# Building an interface around a phenylalanine

A phenylalanine on a β-strand sits in the middle of this site on the target, a DUF4376 domain-containing protein from Pseudomonas. Tryptophans and charged side chains surround it.

Target sequence: MTDKYAVALGSGAVLPERENLILQAWGDVPVSHFQDEDVLNDCSFLDLKINKWEVNKQWSAQQESEPWIRMEILRGQALEDYLQNDGEMLRHATQHEALVVVELDEGGLDIDDFLLMRLISVFSERFKVYRFCDGYQEVHEEALASLPARNAVMERLVGCW

Starting 63-residue minibinder: MRVREAEYGGYRFTYAYVDFGDRIDFILSLDDKVKYEKVVPVRSEFDVRRVARRAIERVYKEL

Backbone model:
């Protein structure tokens, strides 16, 4: 079971563009994406998959089990509905205009947890981030101190580990 | 009908759907050619995101 994270966007905050998120989190790796609008800041979702098989074909044996990283971008009524239900603990924790909820869609290998945490670390540089574990708890920089840098992403993809 | 774009495995796909009330028609294209069509009955919860991902992955395997 993989962790779920919530990123709080304050008033006037703008999400980085998809390409910048990818580059900062993972470097120059091939990534598939789905989103519902042309500009990320207008989207209600963004789904990302690192195309591991384009880096090392040995990943192909596991392609069908490879998860998407799902982002839900909650604004307006969708945000209010979330805060009344699953996100109630966050309602008073911060002044926020939007929440971005991030998780692996299904399954995942250890590398996918690492890829998720790389993305979370990029968000944590600019936004407050909360981890869902029986409620939401703030993720501080100390919790991310041992996370390998983005140059480890390509090393792990090439080595198929 | 809104035409949307997605990228998978280095290929740019387009997809669209139309809600007729009693069904939803979904179409996926690559290079302006229809590669996948599906009719989804309204009685089930329609998730265009899941339908599009499954369709793209299926078509990609045949490329």
């Amino acid at each position: 079971m993989t962790d779920k994270y919530a990123v709080a966007l304050g008033s006037g905050a703008v999400l980085p563009e998809r390409e910048n998120l990818i580059l900062q989190a993972w470097g120059d790796v091939p990534v598939s994406h789905f989103q519902d609008e042309d500009v990320l800041n207008d989207c209600s979702f963004l789904d990302l998959k690192i195309n591991k098989w384009e880096v090392n074909k040995q990943w192909s044996a596991q392609q069908e089990s490879e998860p998407w990283i799902r982002m839900e971008i909650l604004r307006g009524q969708a945000l209010e509905d979330y805060l009344q239900n699953d996100g109630e603990m966050l309602r008073h924790a911060t002044q926020h205009e939007a929440l971005v909820v991030v998780e692996l869609d299904e399954g995942g290998l250890d590398i996918d947890d690492f890829l998720l945490m790389r993305l979370i670390s990029v968000f944590s540089e600019r936004f407050k981030v909360y981890r869902f574990c029986d409620g939401y708890q703030e993720v501080h920089e100390e919790a991310l101190a041992s996370l390998p840098a983005r140059n480890a992403v390509m090393e792990r993809l090439v080595g198929c580990w | 009908m809104r035409v949307r774009e997605a990228e998978y495995g280095g290929y740019r796909f387009t997809y669209a759907y139309v809600d007729f009330g009693d069904r939803i028609d979904f179409i996926l294209s690559l290079d302006d050619k229809v590669k996948y069509e599906k009719v989804v009955p309204v009685r089930s919860e329609f998730d265009v995101r899941r339908v599009a991902r499954r369709a793209i992955e299926r078509v990609y395997k045949e490329l």

All structures and outcomes here are computed: they describe predicted interface quality, untested by experiment.

The binder's first strand pairs with target His33, while binder Ala6, Ala52, Arg53 and Ile56 gather around that phenylalanine, target Phe34. Each variant makes replacements in the best binder so far, the incumbent, and is compared with it. Replacements carry forward only when a variant becomes the incumbent.

## The first strand and the helix

What happens with Arg4 to Asn, Glu7 to His and Tyr8 to Glu, all in the first strand?

Result: Predicted binding is greatly reduced, and no reliable pose emerges. Tyr8 normally lies against target Ser32, Lys49, Trp53 and Trp68. Glutamate probably suits these partly aromatic surroundings poorly, though the other replacements may contribute.

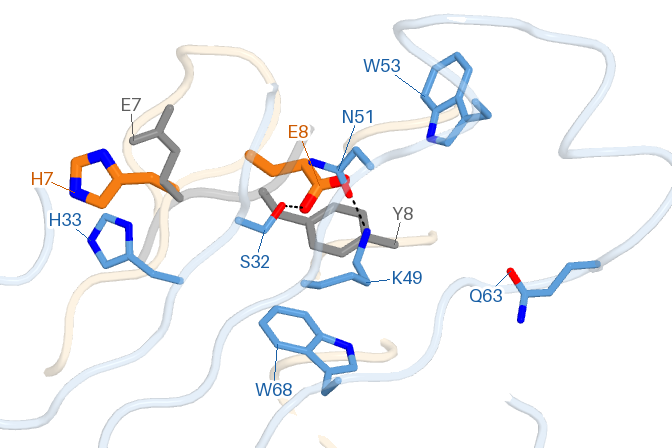
Tyr8 to Glu and Glu7 to His, old side chains gray and new ones orange, with target residues including His33, Lys49 and Trp53 in blue. The close-ups each come from a single predicted structure, whose polar contacts are dashed; the description keeps to bonds found in a majority of the models.

How do Glu5 to His in the strand, Gly9 to Glu in the following loop and Arg53 to Met in the helix fare?

Result: They are expected to hurt badly. Met53 still touches target Phe34 and Trp68 but cannot keep the salt bridge to target Asp105. The pose shifts, moving binder Glu7's backbone pairing from target His33 to Gln35 and parting binder Tyr8 from target Trp53.

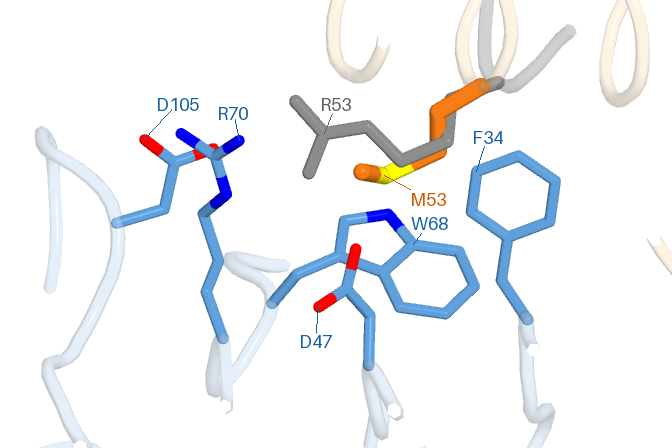
Arg53 to Met near target Phe34, Trp68 and Asp105.

What follows from Glu7 to Val, Tyr8 to Asp and Arg53 to Leu?

Result: The variant is far inferior by the score and cannot be placed with confidence. Both the Tyr8 ring and the charge that paired with target Asp105 are gone, and their effects cannot be separated here.

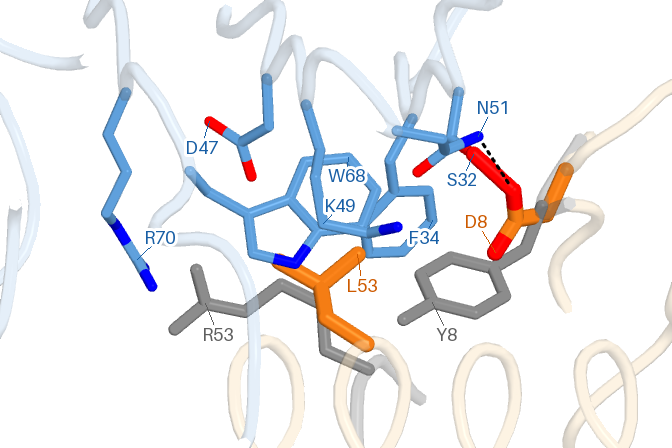
Tyr8 to Asp and Arg53 to Leu near target Phe34, Lys49 and Trp68.

What if Arg53 to Leu comes with Arg2 to Lys and Arg4 to Phe, near the N-terminus?

Result: The combination is predicted to be neutral, so the incumbent stays. Lys2 drops the salt bridge to target Glu37, and Leu53 remains against target Phe34 and Trp68. Binder Arg50 takes over the pairing with target Asp105, which may compensate.

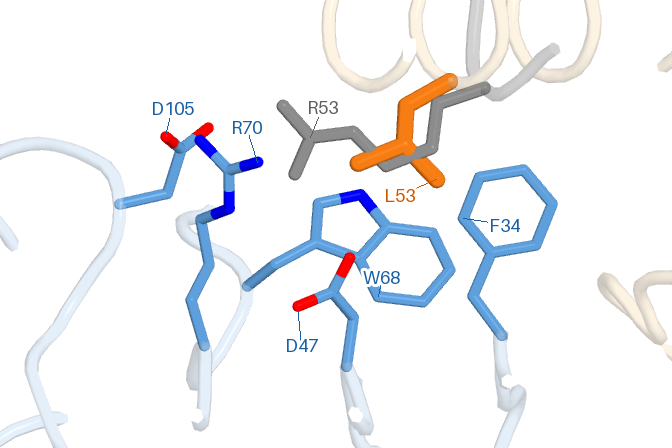
Arg53 to Leu beside target Phe34, Trp68 and Asp105.

What do Ala6 to Phe and Tyr8 to Glu in the strand do alongside Arg49 to Ala in the helix?

Result: They are predicted to be strongly deleterious, leaving no dependable pose. Alanine cannot reproduce Arg49's salt bridges to target Asp47 and Glu72, Phe6 might crowd target Phe34, and the Tyr8 ring is again absent.

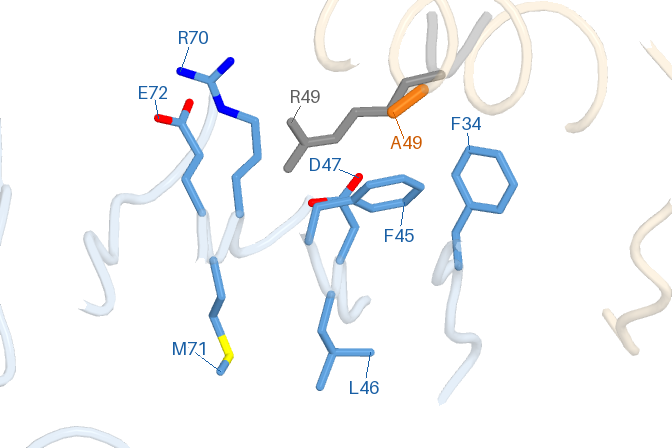
Arg49 to Ala near target Phe45, Asp47 and Glu72.

How does a variant with Glu7 to Arg, Tyr8 to Asn and Arg49 to Tyr compare?

Result: Predicted binding is sharply reduced, and the binder's placement is uncertain. Tyr49 lacks the charge to complement target Asp47 and Glu72, while Asn8 offers target Trp53 and Trp68 little nonpolar surface. Either could matter.

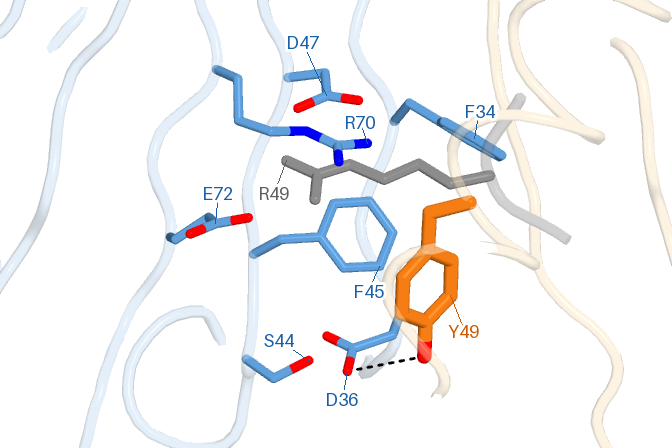
Arg49 to Tyr near target Phe45, Asp47 and Glu72.

## The Phe34 patch and the tryptophan flank

What is the effect of Ala52 to Ile alone, in the helix?

Result: Predicted binding is improved, and this variant becomes the incumbent. Both side chains touch target Phe34, but the larger isoleucine probably fills the space beside the ring better. Binder Tyr15 gains a hydrogen bond to the backbone of target Gln35, and binder Phe46 meets target Arg70, although binder Lys61 loses its salt bridge to target Glu64.

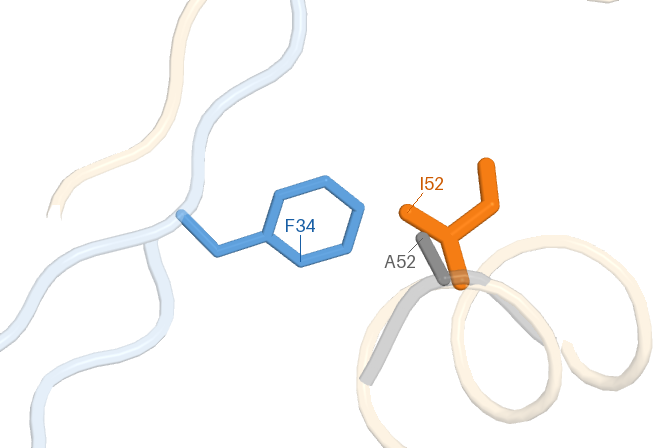
Ala52 to Ile beside target Phe34.

What comes of Glu7 to Asp with the helix replacements Phe46 to Tyr and Tyr60 to Arg?

Result: By the score, this variant is far inferior. Asp7 preserves the pairing with target His33, and Tyr46 adds a hydrogen bond to target Asp105. The likeliest cost lies with Arg60, which gives up tyrosine's packing and hydrogen bond with target Trp53.

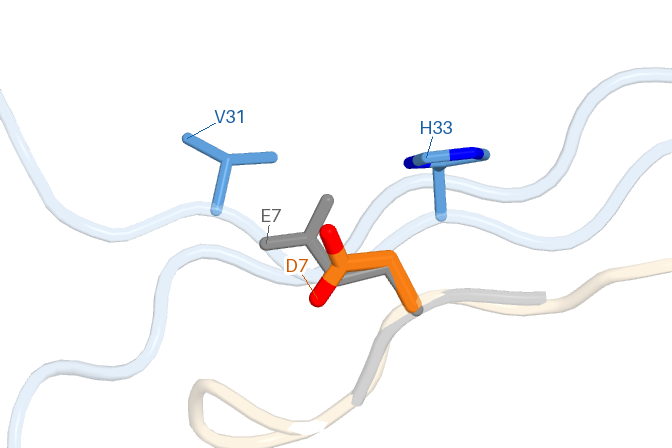
Glu7 to Asp beside target Val31 and His33.

What does Tyr8 to Arg do by itself?

Result: It is expected to hurt severely, and no trustworthy pose remains. Here the loss belongs to position 8 alone. Arginine presumably fits less well against target Trp53 and Trp68, and brings a like charge toward target Lys49, tyrosine's hydrogen-bond partner.

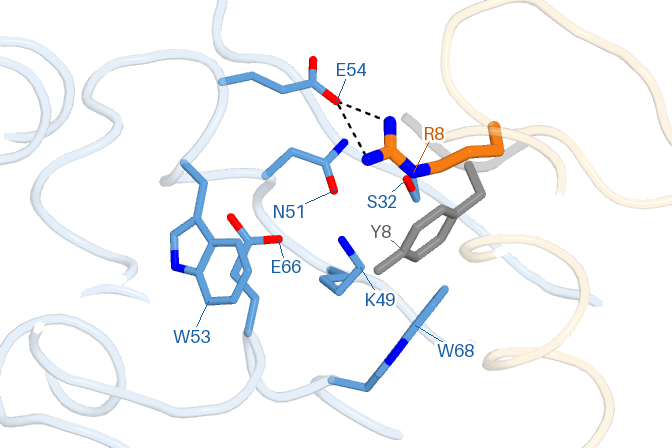
Tyr8 to Arg near target Lys49, Trp53 and Trp68.

How does Tyr8 to Glu fare with Tyr15 to Phe in the second strand and Glu57 to Asp in the helix?

Result: Predicted binding is much reduced. Glu8 forms a salt bridge with target Lys49 but leaves both tryptophans, suggesting that charge pairing cannot replace the ring. Asp57 retains target Lys49 and Trp68 as partners, whereas Phe15 loses target Phe34 and Gln35.

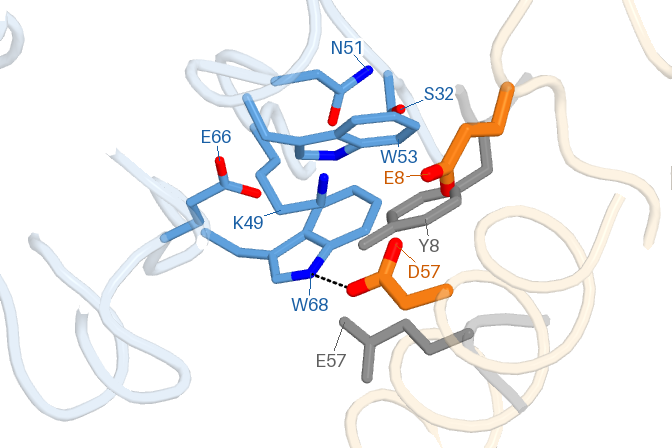
Tyr8 to Glu and Glu57 to Asp near target Lys49, Trp53 and Trp68.

## The helix face and the paired strand

What happens when the helix takes Phe46 to Thr, Arg49 to Ala and Tyr60 to Met?

Result: The set is predicted to be highly deleterious. Thr46 only grazes target Arg70, Ala49 forfeits the salt bridges to target Asp47 and Glu72, and Met60 lets go of target Trp53. Contacts thin at both ends of the helix, so no single cause stands out.

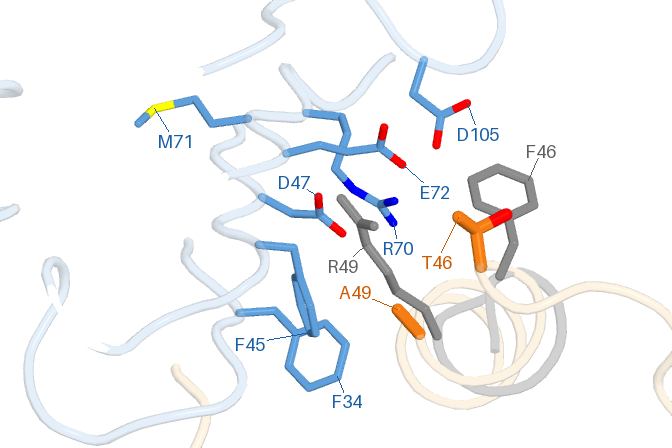
Arg49 to Ala and Phe46 to Thr near target Asp47, Arg70 and Glu72.

What about Glu7 to Val with Phe46 to Asn and Arg50 to Phe in the helix?

Result: Together they are expected to help, and they enter the incumbent. Phe50 gives up a salt bridge to target Asp105 but rests against target Arg70, which Asn46 vacates, possibly relieving repulsion between arginines. Val7, a good strand former, keeps the backbone pairing with target His33. The credit cannot be divided.

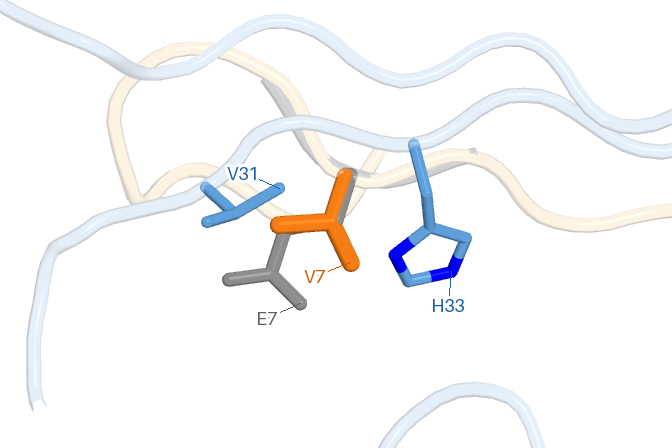
Glu7 to Val beside target Val31 and His33.

How do Arg4 to Glu, Ala6 to Val and Tyr60 to Asp affect the design?

Result: It becomes markedly inferior by the score. Val6 still meets target Phe34, but Asp60 loses target Trp53. Glu4 loses arginine's hydrogen bond to the backbone of target Asp36 and may be repelled by that acidic loop.

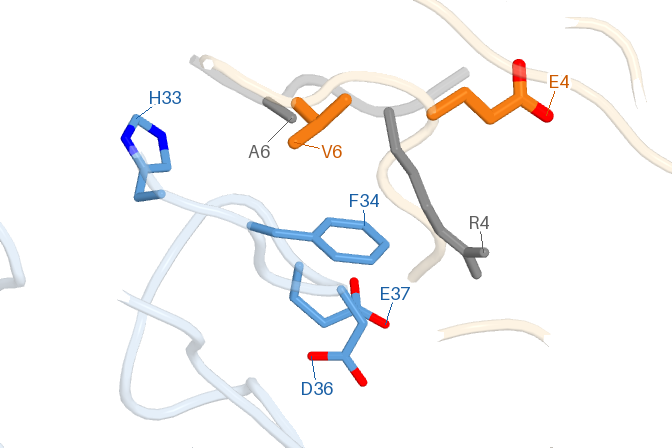
Ala6 to Val and Arg4 to Glu near target Phe34, Asp36 and Glu37.

What follows from Gly9 to Asn, Ile52 to Ser and Glu57 to Asp?

Result: Predicted binding is heavily reduced, with no convincing pose. Serine removes nonpolar bulk beside target Phe34, Asn9 may disturb the loop that hydrogen-bonds to target Ser32, and Asp57 has less reach toward target Lys49 and Trp68. Any of these could contribute.

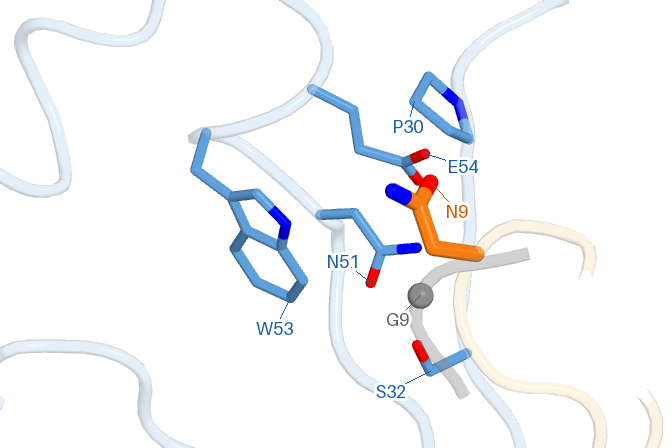
Gly9 to Asn, overlaid on the incumbent's pose, near target Ser32, Asn51 and Trp53.

## The acidic loop and the periphery

What do Arg2 to Lys, Tyr15 to Trp and, in the helix, Glu45 to Lys do together?

Result: They are predicted to be beneficial and are carried forward. Trp15 trades a hydrogen bond to target Gln35 for packing across target Phe34 and Asp36, plausibly through its broader ring. Lys2 keeps the salt bridge to target Glu37, and Lys45 merely brushes target Ser44. Binder Arg49 also gains a hydrogen bond to the backbone of target Met71.

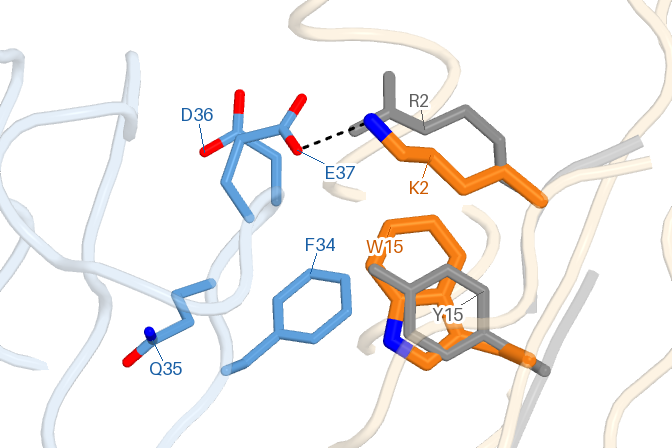
Tyr15 to Trp and Arg2 to Lys near target Phe34, Asp36 and Glu37.

How does the design respond to Ala6 to Arg, Tyr8 to Leu and Lys45 to Gly?

Result: These are expected to hurt greatly, and the pose is unresolved. Leucine lacks tyrosine's ring and hydroxyl, Arg6 may crowd target Phe34, and glycine may loosen the helix.

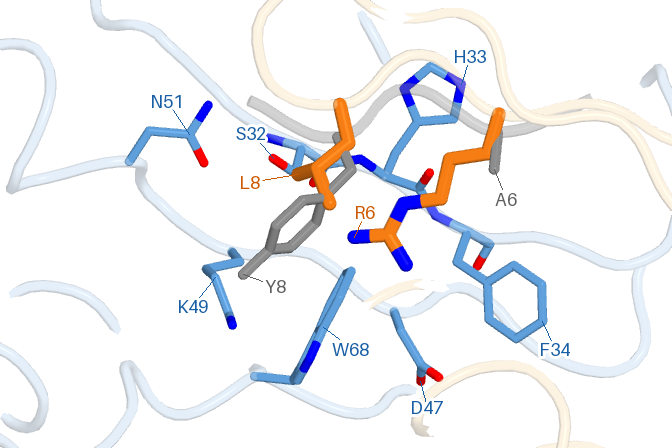
Tyr8 to Leu and Ala6 to Arg, overlaid on the incumbent's pose, near target Phe34, Lys49 and Trp68.

What comes of Arg12 to Leu in the second strand, Lys38 to Glu in the fourth and Val59 to Ala in the helix?

Result: Superior by the score, this variant becomes the incumbent. None of these positions steadily touches the target before or after, so contacts do not explain the gain.

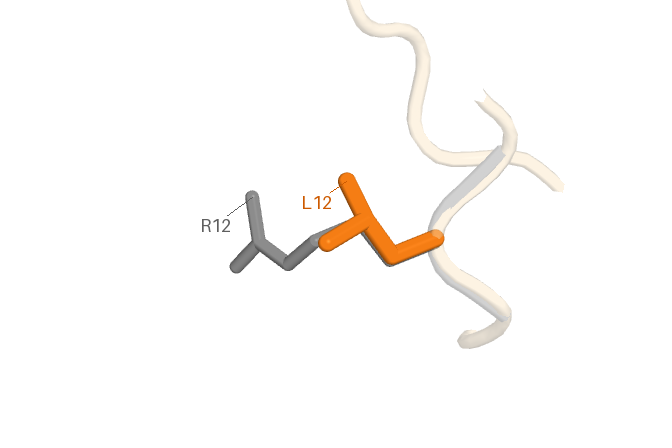
Arg12 to Leu, with no target residue near enough to draw.

## The binder's loops and the target's aspartates

What happens with Lys2 to Asn, Gly9 to Ser and Arg53 to Leu?

Result: Predicted binding is greatly reduced. Asn2 loses the salt bridge to target Glu37, and Leu53 those to target Asp47 and Asp105. Ser9 keeps its backbone hydrogen bond, but binder Tyr8 slips off target Ser32 and Trp53.

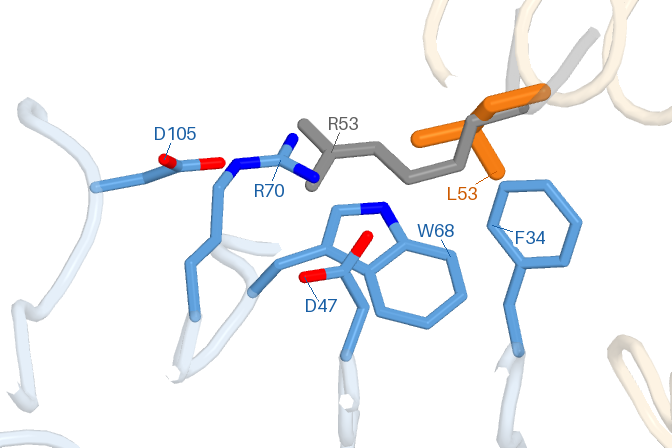
Arg53 to Leu near target Phe34, Asp47 and Asp105.

And if Arg53 to Leu accompanies the loop replacements Lys2 to Arg and Gly10 to Tyr?

Result: The combination is predicted to be deleterious. Arg2 pairs with target Glu37 and Asp38, and Tyr10 reaches target Pro30 and Glu54, yet position 53 loses its salt bridges and binder Tyr8 leaves target Trp53. Leucine may be less tolerable than in the earlier neutral variant because binder Arg50 is no longer there to compensate.

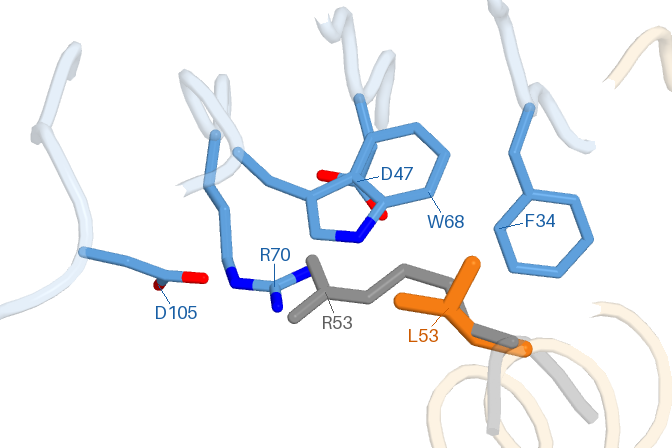
Arg53 to Leu among target Asp47, Trp68 and Asp105.

## What this target wants

The best design, far superior to the start by the score, combines Ala52 to Ile; Glu7 to Val, Phe46 to Asn and Arg50 to Phe; Arg2 to Lys, Tyr15 to Trp and Glu45 to Lys; and Arg12 to Leu, Lys38 to Glu and Val59 to Ala. Its interface is confidently predicted.

Final sequence: MKVREAVYGGYLFTWAYVDFGDRIDFILSLDDKVKYEEVVPVRSKNDVRFVIRRAIERAYKEL

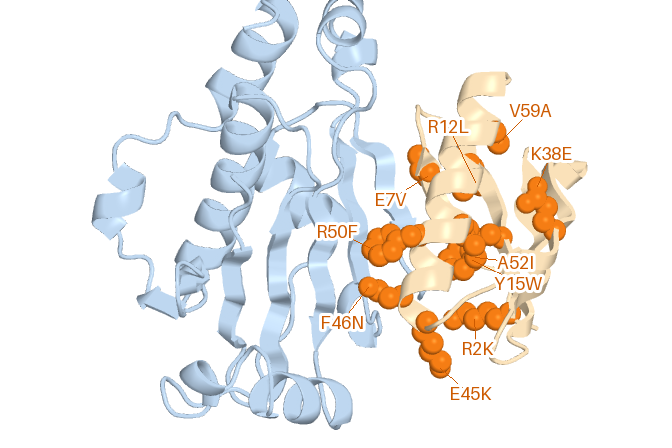
The final complex, target pale blue and binder pale orange, with side chains changed from the start as orange spheres.

The predictions favor nonpolar cover for target Phe34 from binder Ala6, Trp15, Ile52 and Ile56, with the clearest evidence for Ile52. They favor binder Tyr8 against target Lys49, Trp53 and Trp68, supported by binder Glu57 and Tyr60. Position 7 pairs with target His33 through its backbone and accepts valine.

Around this core, they favor positive side chains facing acidic ones: binder Lys2 and Arg4 at target Glu37 and Asp36, and binder Arg49 and Arg53 at target Asp47, Glu72 and Asp105. Target Arg70 appears to suit an uncharged ring such as binder Phe50.

Above all, the predictions argue against replacing Tyr8. Replacing Ala6, Gly9, Arg49 or Tyr60, or making position 52 small and polar, also looks unfavorable, although that evidence comes only from combined replacements.